Designing a nanobody against Pyrococcus furiosus PF1050

The target, UPF0127 protein PF1050: MLNVTKGKEIRIEVRFADNFIKRFLGLMFRKPRYVLIFVLPLETRINASVHGLFMREAIDVIFLNSNKEVVDLTVLKPWRFYVPKRPAKYIVEGPRGIIEALSVEVGDRLEWNRMI

The starting nanobody: EVQLVESGGGVVQPGGSLRLSCAASGFTSDFLAMYWYRQAAGIERELIASIFINGSRVYVKSVKGRFTISRDNSENTMYLQMNSLRAEDTGLYYCAKPRAVEDDDGIEVDLNDVYWGQGTLVTVSS

Predicted starting complex, target first:
């Protein structure tokens, strides 16, 4: 996964979610070593919300618009619900520390197409 | 004032079905999430089903495949369709809604801090 704006990259498996939090919860039980990307049908604010119901530990969450530019980011704690400040097309959920490792800030552009 | 009113409880035989309703009123914003809890005698309330504004639904194992949570698109009404009822499903069923608390420009909600309904009794008895 690459932060194009900052030239920062991490080697991490990228998986795509066709199911919502239920699939994510199953994987969190095992301390995931991958990033989960949700692709929404359209750019949206309310429907881009995330929840941490039944999570064991906090995760990093990055919200991106249709141009893959970061519009919001948060640390989602167990048993919390978060609505992004801006509409998003992509939601990136990953282990704590990916925001810092990629030096992600609002306005940055990300890429992940390299590893299927 | 936020009010949650459950209805549809009653007595049903094992294997039967019931549909619970929760009418919500007195709120000033959209529901971000809504829940069904149940309480059997001598047991604390347990969360059994959740529905989120983004369409996510979450169930505990004991009801998954038998219960369906849903929401009317145009109404502030949530439902719980209960099928294949068992004696252990007997209890008081509560509708609940997290308190909405805005943080900065985003909305962050503590899923454990809730408004409660009065409850509706479901008895599964042979």
């Amino acid at each position: 996964m690459l932060n194009v704006t900052k030239g920062k990259e991490i080697r991490i498996e990228v998986r795509f979610a066709d199911n919502f939090i239920k699939r994510f919860l199953g994987l969190m039980f095992r301390k995931p070593r991958y990033v989960l990307i949700f692709v929404l049908p359209l750019e949206t604010r309310i429907n881009a919300s995330v929840h941490g119901l039944f999570m064991r530990e906090a995760i990093d969450v990055i919200f991106l618009n249709s141009n893959k530019e970061v519009v919001d980011l948060t640390v989602l704690k167990p048993w919390r619900f978060y609505v992004p400040k801006r509409p998003a097309k992509y939601i990136v959920e990953g282990p704590r520390g990916i925001i810092e490792a990629l030096s992600v800030e609002v306005g940055d552009r990300l890429e992940w197409n390299r590893m299927i | 004032e936020v009010q949650l009113v459950e209805s549809g409880g009653g007595v049903v035989q094992p294997g039967g079905s019931l549909r619970l309703s929760c009418a919500a009123s007195g709120f000033t914003s959209d529901f971000l999430a809504m829940y069904w809890y149940r309480q059997a005698a001598g047991i604390e309330r347990e969360l059994i089903a959740s529905i989120f504004i983004n369409g996510s639904r979450v169930y505990v194992k004991s009801v998954k495949g038998r219960f369906t949570i849903s929401r009317d698109n145009s109404e502030n009404t949530m439902y719980l369709q209960m099928n294949s009822l068992r004696a252990e499903d007997t209890g008081l069923y509560y509708c609940a809604k997290p308190r909405a608390v805005e943080d900065d420009d985003g909305i962050e909600v503590d899923l454990n801090d809730v408004y409660w309904g009065q409850g509706t009794l479901v008895t599964v008895s042979s």

The site centers on a target strand running from Arg80 to Val83, with Trp79, His51, Leu53 and Phe54 nearby. The binder's CDR3 loop lies along this strand, forming backbone hydrogen bonds through Ile107, Val109 and Leu111, while CDR2 reaches toward target Ile46, Asn47 and His51. Numbering is sequential along each chain and follows no antibody scheme. Every structure and effect described here comes from computation, not measurement.

1. What does Phe52Leu+Ser56His+Asn112Arg do to the starting design? Binder Phe52 rests against target His51, Leu53 and Phe81, Ser56 grazes Phe20 and His51, and Asn112 touches Trp79. The mutant comes out behind in the prediction and is dropped. It has no reliably modelled placement on the target. Leucine may fill the aromatic ring's space poorly, but the three substitutions cannot be judged separately.

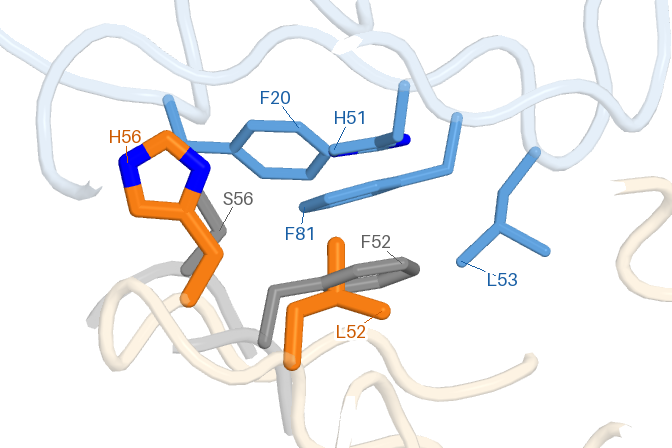
Phe52Leu and Ser56His near target Phe20, His51, Leu53 and Phe81, with old side chains gray, new ones orange and target residues blue. Only one of the repeated predictions is pictured each time, with dashes for its possible hydrogen bonds; some don't hold up in repeat predictions, and the text doesn't count them.

2. How does Asn54Thr+Glu102Asp+Asn112Arg fare? Binder Asn54 touches target Asn47 and hydrogen-bonds to the Ser49 backbone, Glu102 has no lasting contact, and Asn112 meets Trp79. This mutant is expected to be a stronger binder and becomes the working design. Thr54 sits against target Asn47 and Ser49, while Arg112 keeps the Trp79 contact despite the like charge of target Arg80 nearby. Threonine's compact branch may fit well, and arginine's long chain may suit the tryptophan ring, though neither is tested alone here.

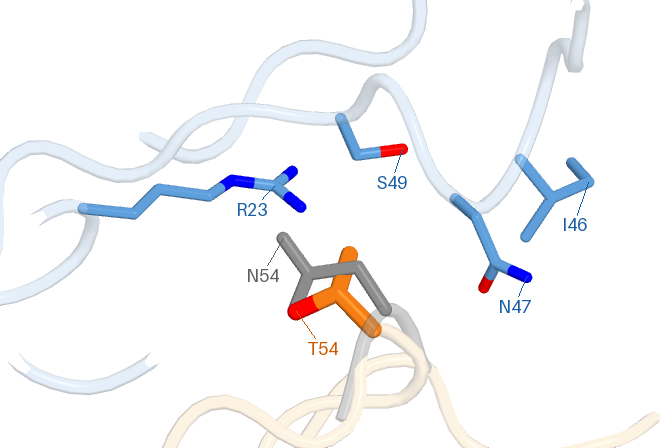
Asn54Thr beside target Arg23, Ile46, Asn47 and Ser49.

3. What follows from Thr54Asn+Val101Ser+Asp102Glu? Binder Thr54 contacts target Asn47 and Ser49, whereas Val101 and Asp102 have no consistent partner. The combination is predicted to be neutral, so the working design stands. Asn54 regains its bond to the target's Ser49 backbone and touches Phe20 and Asn47. The other two positions remain unengaged, although an even result could conceal opposing effects.

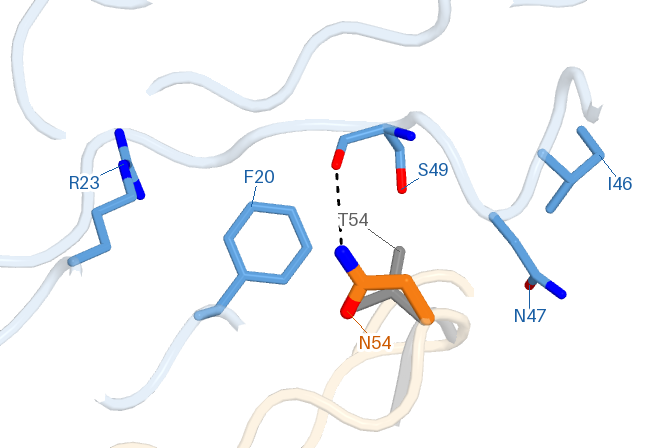
Thr54Asn with target Phe20, Asn47 and Ser49.

4. Does Thr54His+Ser56Asp shift the balance? Binder Thr54 lies against target Asn47 and Ser49, and Ser56 now hydrogen-bonds to target His51. The mutant comes out about level in the prediction and is not kept. His54 touches target Phe20 and Asn47 and bonds to the Ser49 backbone. Asp56 keeps the His51 bond and reaches target Ile21 and Lys22. These added contacts bring no evident net advantage.

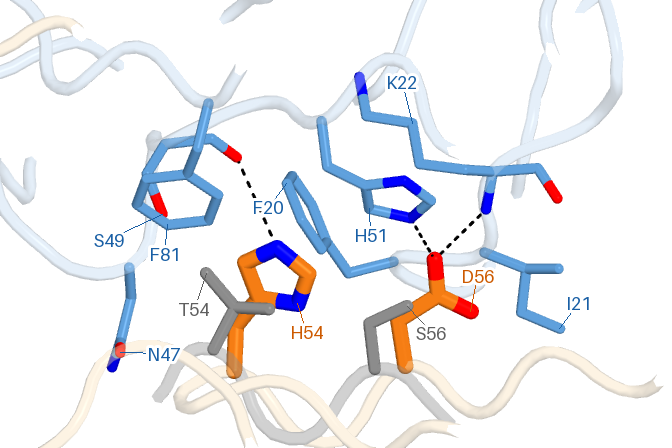
Thr54His and Ser56Asp among target Phe20, Ile21, Lys22, Asn47, Ser49 and His51.

5. What happens when Asp105Glu lengthens an acidic side chain in CDR3? Binder Asp105 only brushes target Arg45 and Lys85. No real change in binding is predicted, and aspartate stays. Glu105 makes a backbone hydrogen bond to target Arg45. Such a bond needs no particular side chain, which may be why the extra length matters little.

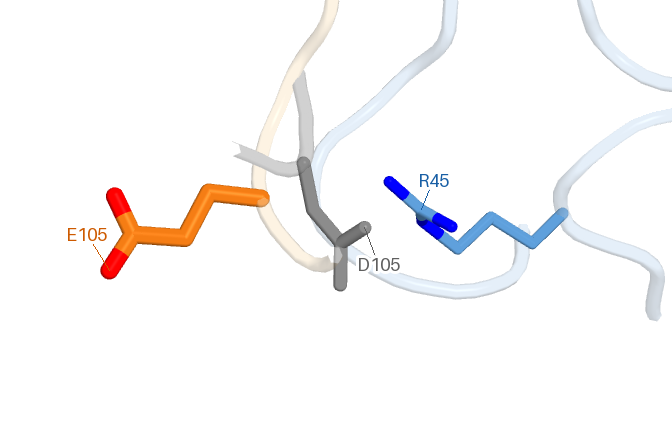
Asp105Glu next to target Arg45.

6. What does Thr54Asn do alone? It again replaces the binder threonine that contacts target Asn47 and Ser49. The substitution is predicted to be deleterious, and threonine is retained. Asn54 touches target Phe20 and Asn47 and bonds to the Ser49 backbone, so its contacts do not explain the loss. The result suggests that threonine contributed in mutant 2, and that the accompanying substitutions offset its removal in mutant 3.

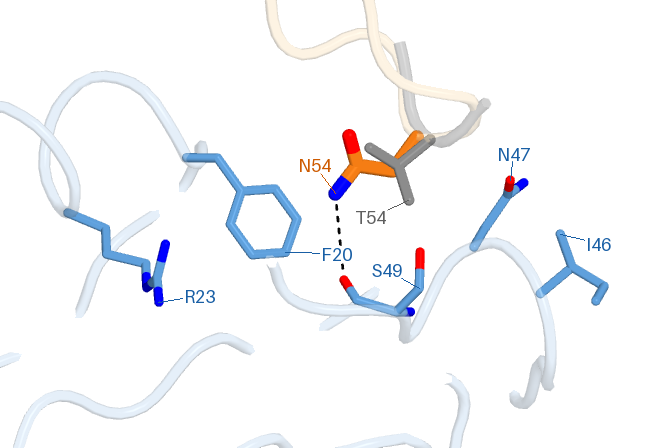
Thr54Asn near target Phe20, Arg23, Ile46, Asn47 and Ser49.

7. And what of Ser56Asp by itself? Binder Ser56 forms a hydrogen bond with target His51. The mutant comes out slightly ahead in the prediction and is the new working design. Asp56 only skims His51 in this model, and binder Arg112 no longer sits close to target Arg80. Reduced repulsion might help, but that also occurred in mutant 4 without a gain, so the cause is uncertain.

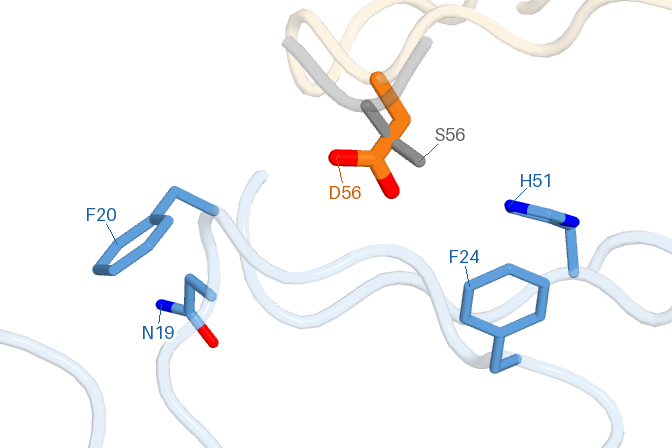
Ser56Asp with target Asn19, Phe20, Phe24 and His51.

8. How does the interface respond to Ile53Trp+Val109Trp+Arg112Trp? Binder Ile53 leans on target Ile46, Val109 pairs backbones with target Phe81, and Arg112 touches target Trp79. The mutant is expected to be a far weaker binder and is discarded. No dependable arrangement of the complex emerges. The bulky rings may crowd the interface or disturb the strand pairing, though no single one can be blamed.

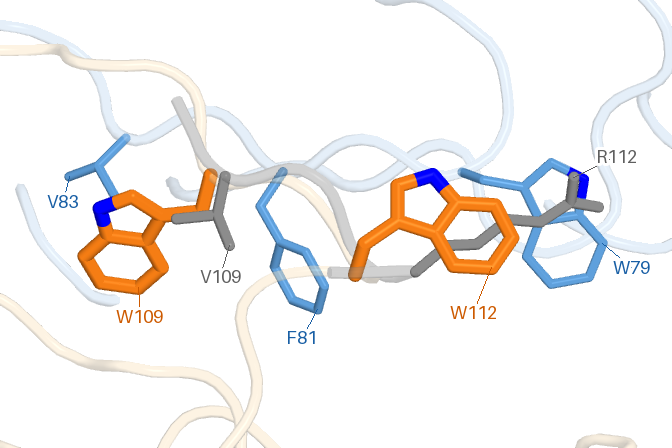
Val109Trp and Arg112Trp beside target Trp79, Phe81 and Val83.

9. Where does Tyr59Arg+Arg112Tyr land? Binder Tyr59 has no persistent contact with the target, and Arg112 lies against target Trp79. The pair falls behind in the prediction and is set aside. Tyr112 still meets Trp79 and Arg59 finds no partner, while binder Asp110 loses its contact with target Arg80. That loss may matter, or Tyr59 may support the binder's own fold.

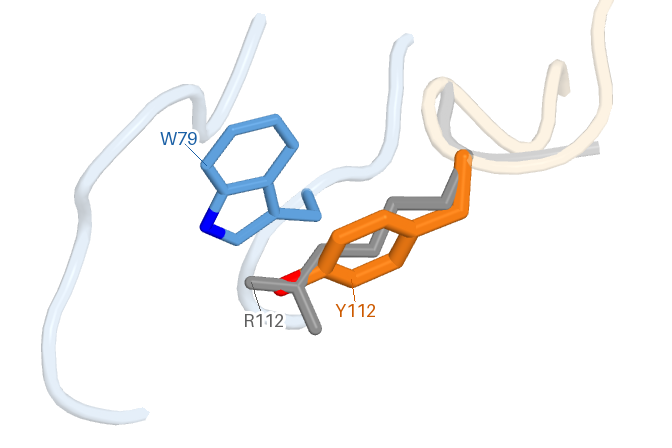
Arg112Tyr against target Trp79.

10. What is the effect of Ile53Tyr? Binder Ile53 makes a nonpolar contact with target Ile46. The substitution is predicted to be strongly deleterious, so isoleucine remains. Tyr53 touches target Ile46 and Phe81 and hydrogen-bonds to Ser49 and the Ile46 backbone, but binder Thr54 loses target Asn47. The larger ring plausibly displaces CDR2, at a cost that new hydrogen bonds cannot repay.

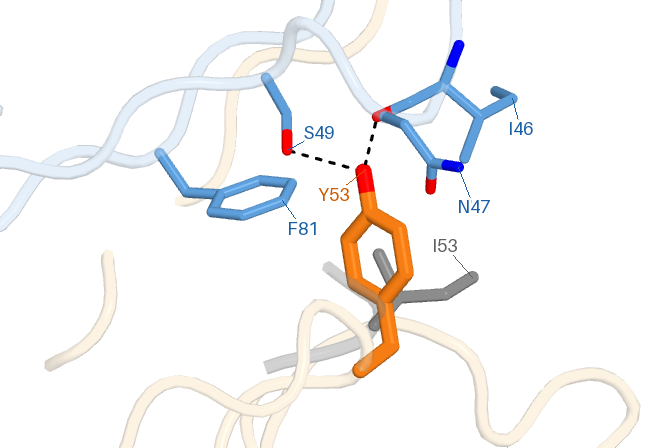
Ile53Tyr among target Ile46, Asn47, Ser49 and Phe81.

11. Does it matter if Asp105Phe trades a charge for a ring? In the working design, Asp105 lightly touches target Tyr82 and Lys85. The prediction is neutral, and the substitution is not adopted. Phe105 makes a backbone bond to target Arg45, just as glutamate did. Similar results from such different residues suggest that this side chain contributes little.

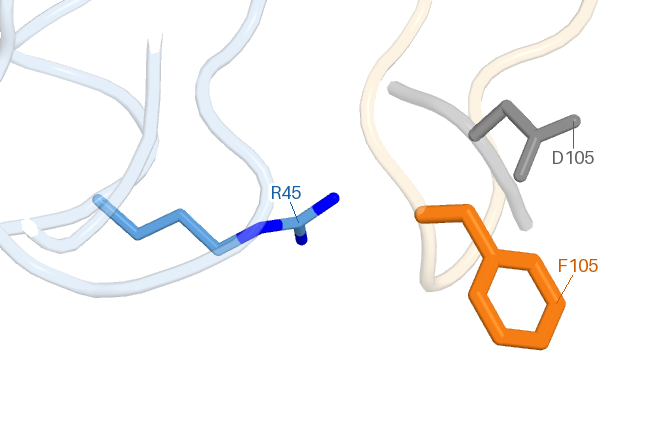
Asp105Phe near target Arg45, with the old binder overlaid on the new pose.

12. How does Thr54Tyr compare? At this stage binder Thr54 rests on target Asn47. A weaker binder is expected, and the working design is unchanged. Tyr54 spreads across target Asn47, Ser49, His51 and Phe81 and hydrogen-bonds to His51, while binder Leu47 loses target Phe54. Accommodating the long ring may tilt the binder away from that hydrophobic contact.

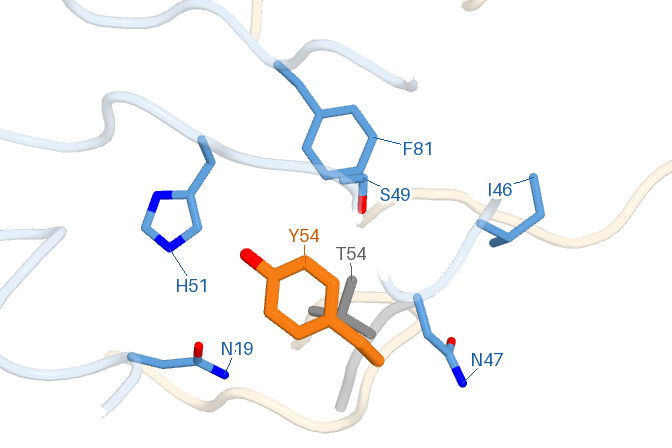
Thr54Tyr with target Asn47, Ser49, His51 and Phe81.

13. What comes of Ala100Thr+Val101Ser? Neither of these CDR3 residues is in regular contact with the target. The pair is predicted to be slightly beneficial and joins the working design. The new residues also stay off the target, although binder Asp56 gains a hydrogen bond to target His51. An indirect effect on loop shape is possible, from either substitution or both.

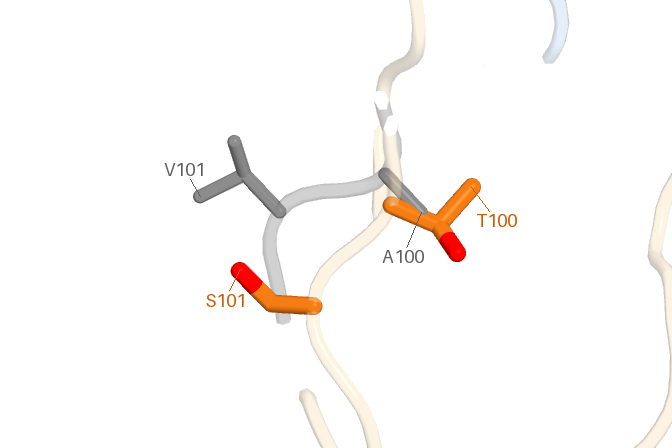
Ala100Thr and Val101Ser, with no target residue near enough to show.

14. What does Gly106Val+Leu111Ile do along the paired strand? Binder Gly106 grazes target Arg45 and the stretch from Tyr82 to Lys85. Leu111 nestles among target Leu53, Trp79, Arg80 and Phe81. The mutant comes out behind in the prediction and is not carried forward. Val106 makes a backbone bond to Arg45 and Ile111 keeps the one to Trp79, but Ile111 loses Arg80 and binder Ile107 loses its packing against target Val83. Branching next to the backbone at either position may disturb the fit.

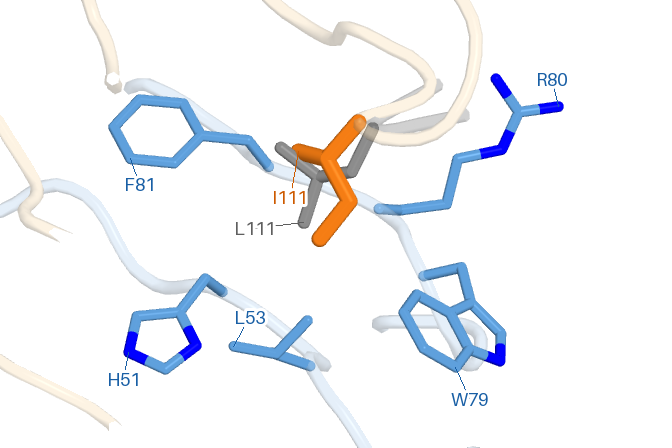
Leu111Ile amid target His51, Leu53, Trp79, Arg80 and Phe81.

15. How does Phe52Ser+Asp56Lys+Arg112Ser turn out? Binder Phe52 covers target His51, Leu53 and Phe81, Asp56 touches Phe20 and bonds to His51, and Arg112 lies on Trp79 near Arg80. The mutant falls far behind in the prediction and is rejected. Its position on the target is too uncertain to assign contacts. As in mutant 1, removing the Phe52 ring is a plausible cause, but the charge reversal and the loss of arginine may also contribute.

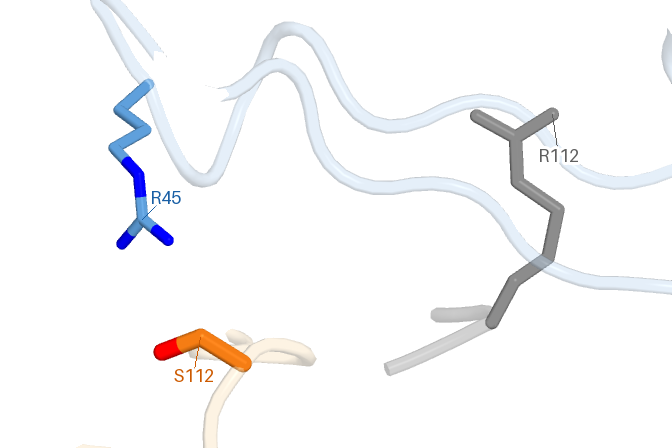
Arg112Ser with target Arg45, the old binder superimposed on the new pose.

The best design overall carries Asn54Thr+Ser56Asp+Ala100Thr+Val101Ser+Glu102Asp+Asn112Arg. It comes out far ahead of the starting nanobody in the prediction, with moderate confidence in its modelled interface.

Its sequence: EVQLVESGGGVVQPGGSLRLSCAASGFTSDFLAMYWYRQAAGIERELIASIFITGDRVYVKSVKGRFTISRDNSENTMYLQMNSLRAEDTGLYYCAKPRTSDDDDGIEVDLRDVYWGQGTLVTVSS

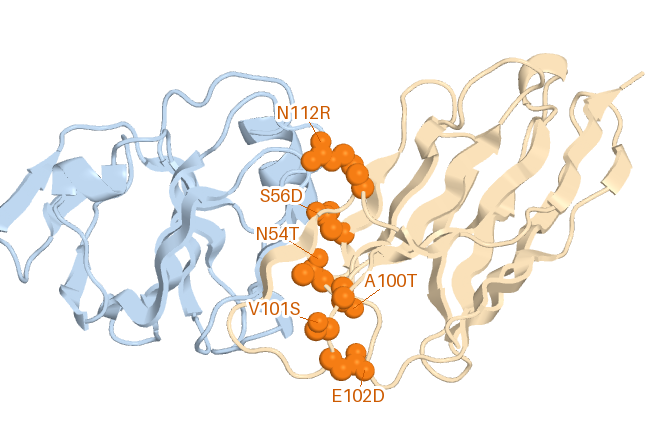
The whole final complex, with the target pale blue, the binder pale orange and side chains that differ from the start as orange spheres.

The predictions favor a binder whose CDR3 pairs backbones with target Trp79, Phe81 and Val83 through Leu111, Val109 and Ile107. Around this pairing, nonpolar binder residues Leu32, Leu47, Phe52, Val58 and Leu111 cover the patch formed by target Leu53, Phe54, Trp79 and Phe81. In CDR2, single substitutions support isoleucine over tyrosine at 53, compact threonine at 54 and, slightly, aspartate at 56 near target His51. Arg112 against target Trp79 and small polar residues at 100 and 101 are favored only as parts of combinations, while position 105 tolerates acidic or aromatic side chains.

The predictions discourage tyrosine at binder positions 53 and 54, even where it adds hydrogen bonds. Less certainly, since these substitutions came in groups, they also discourage shrinking Phe52, loading the interface with tryptophans, combining Tyr59Arg with Arg112Tyr, and placing branches next to the backbone at 106 and 111.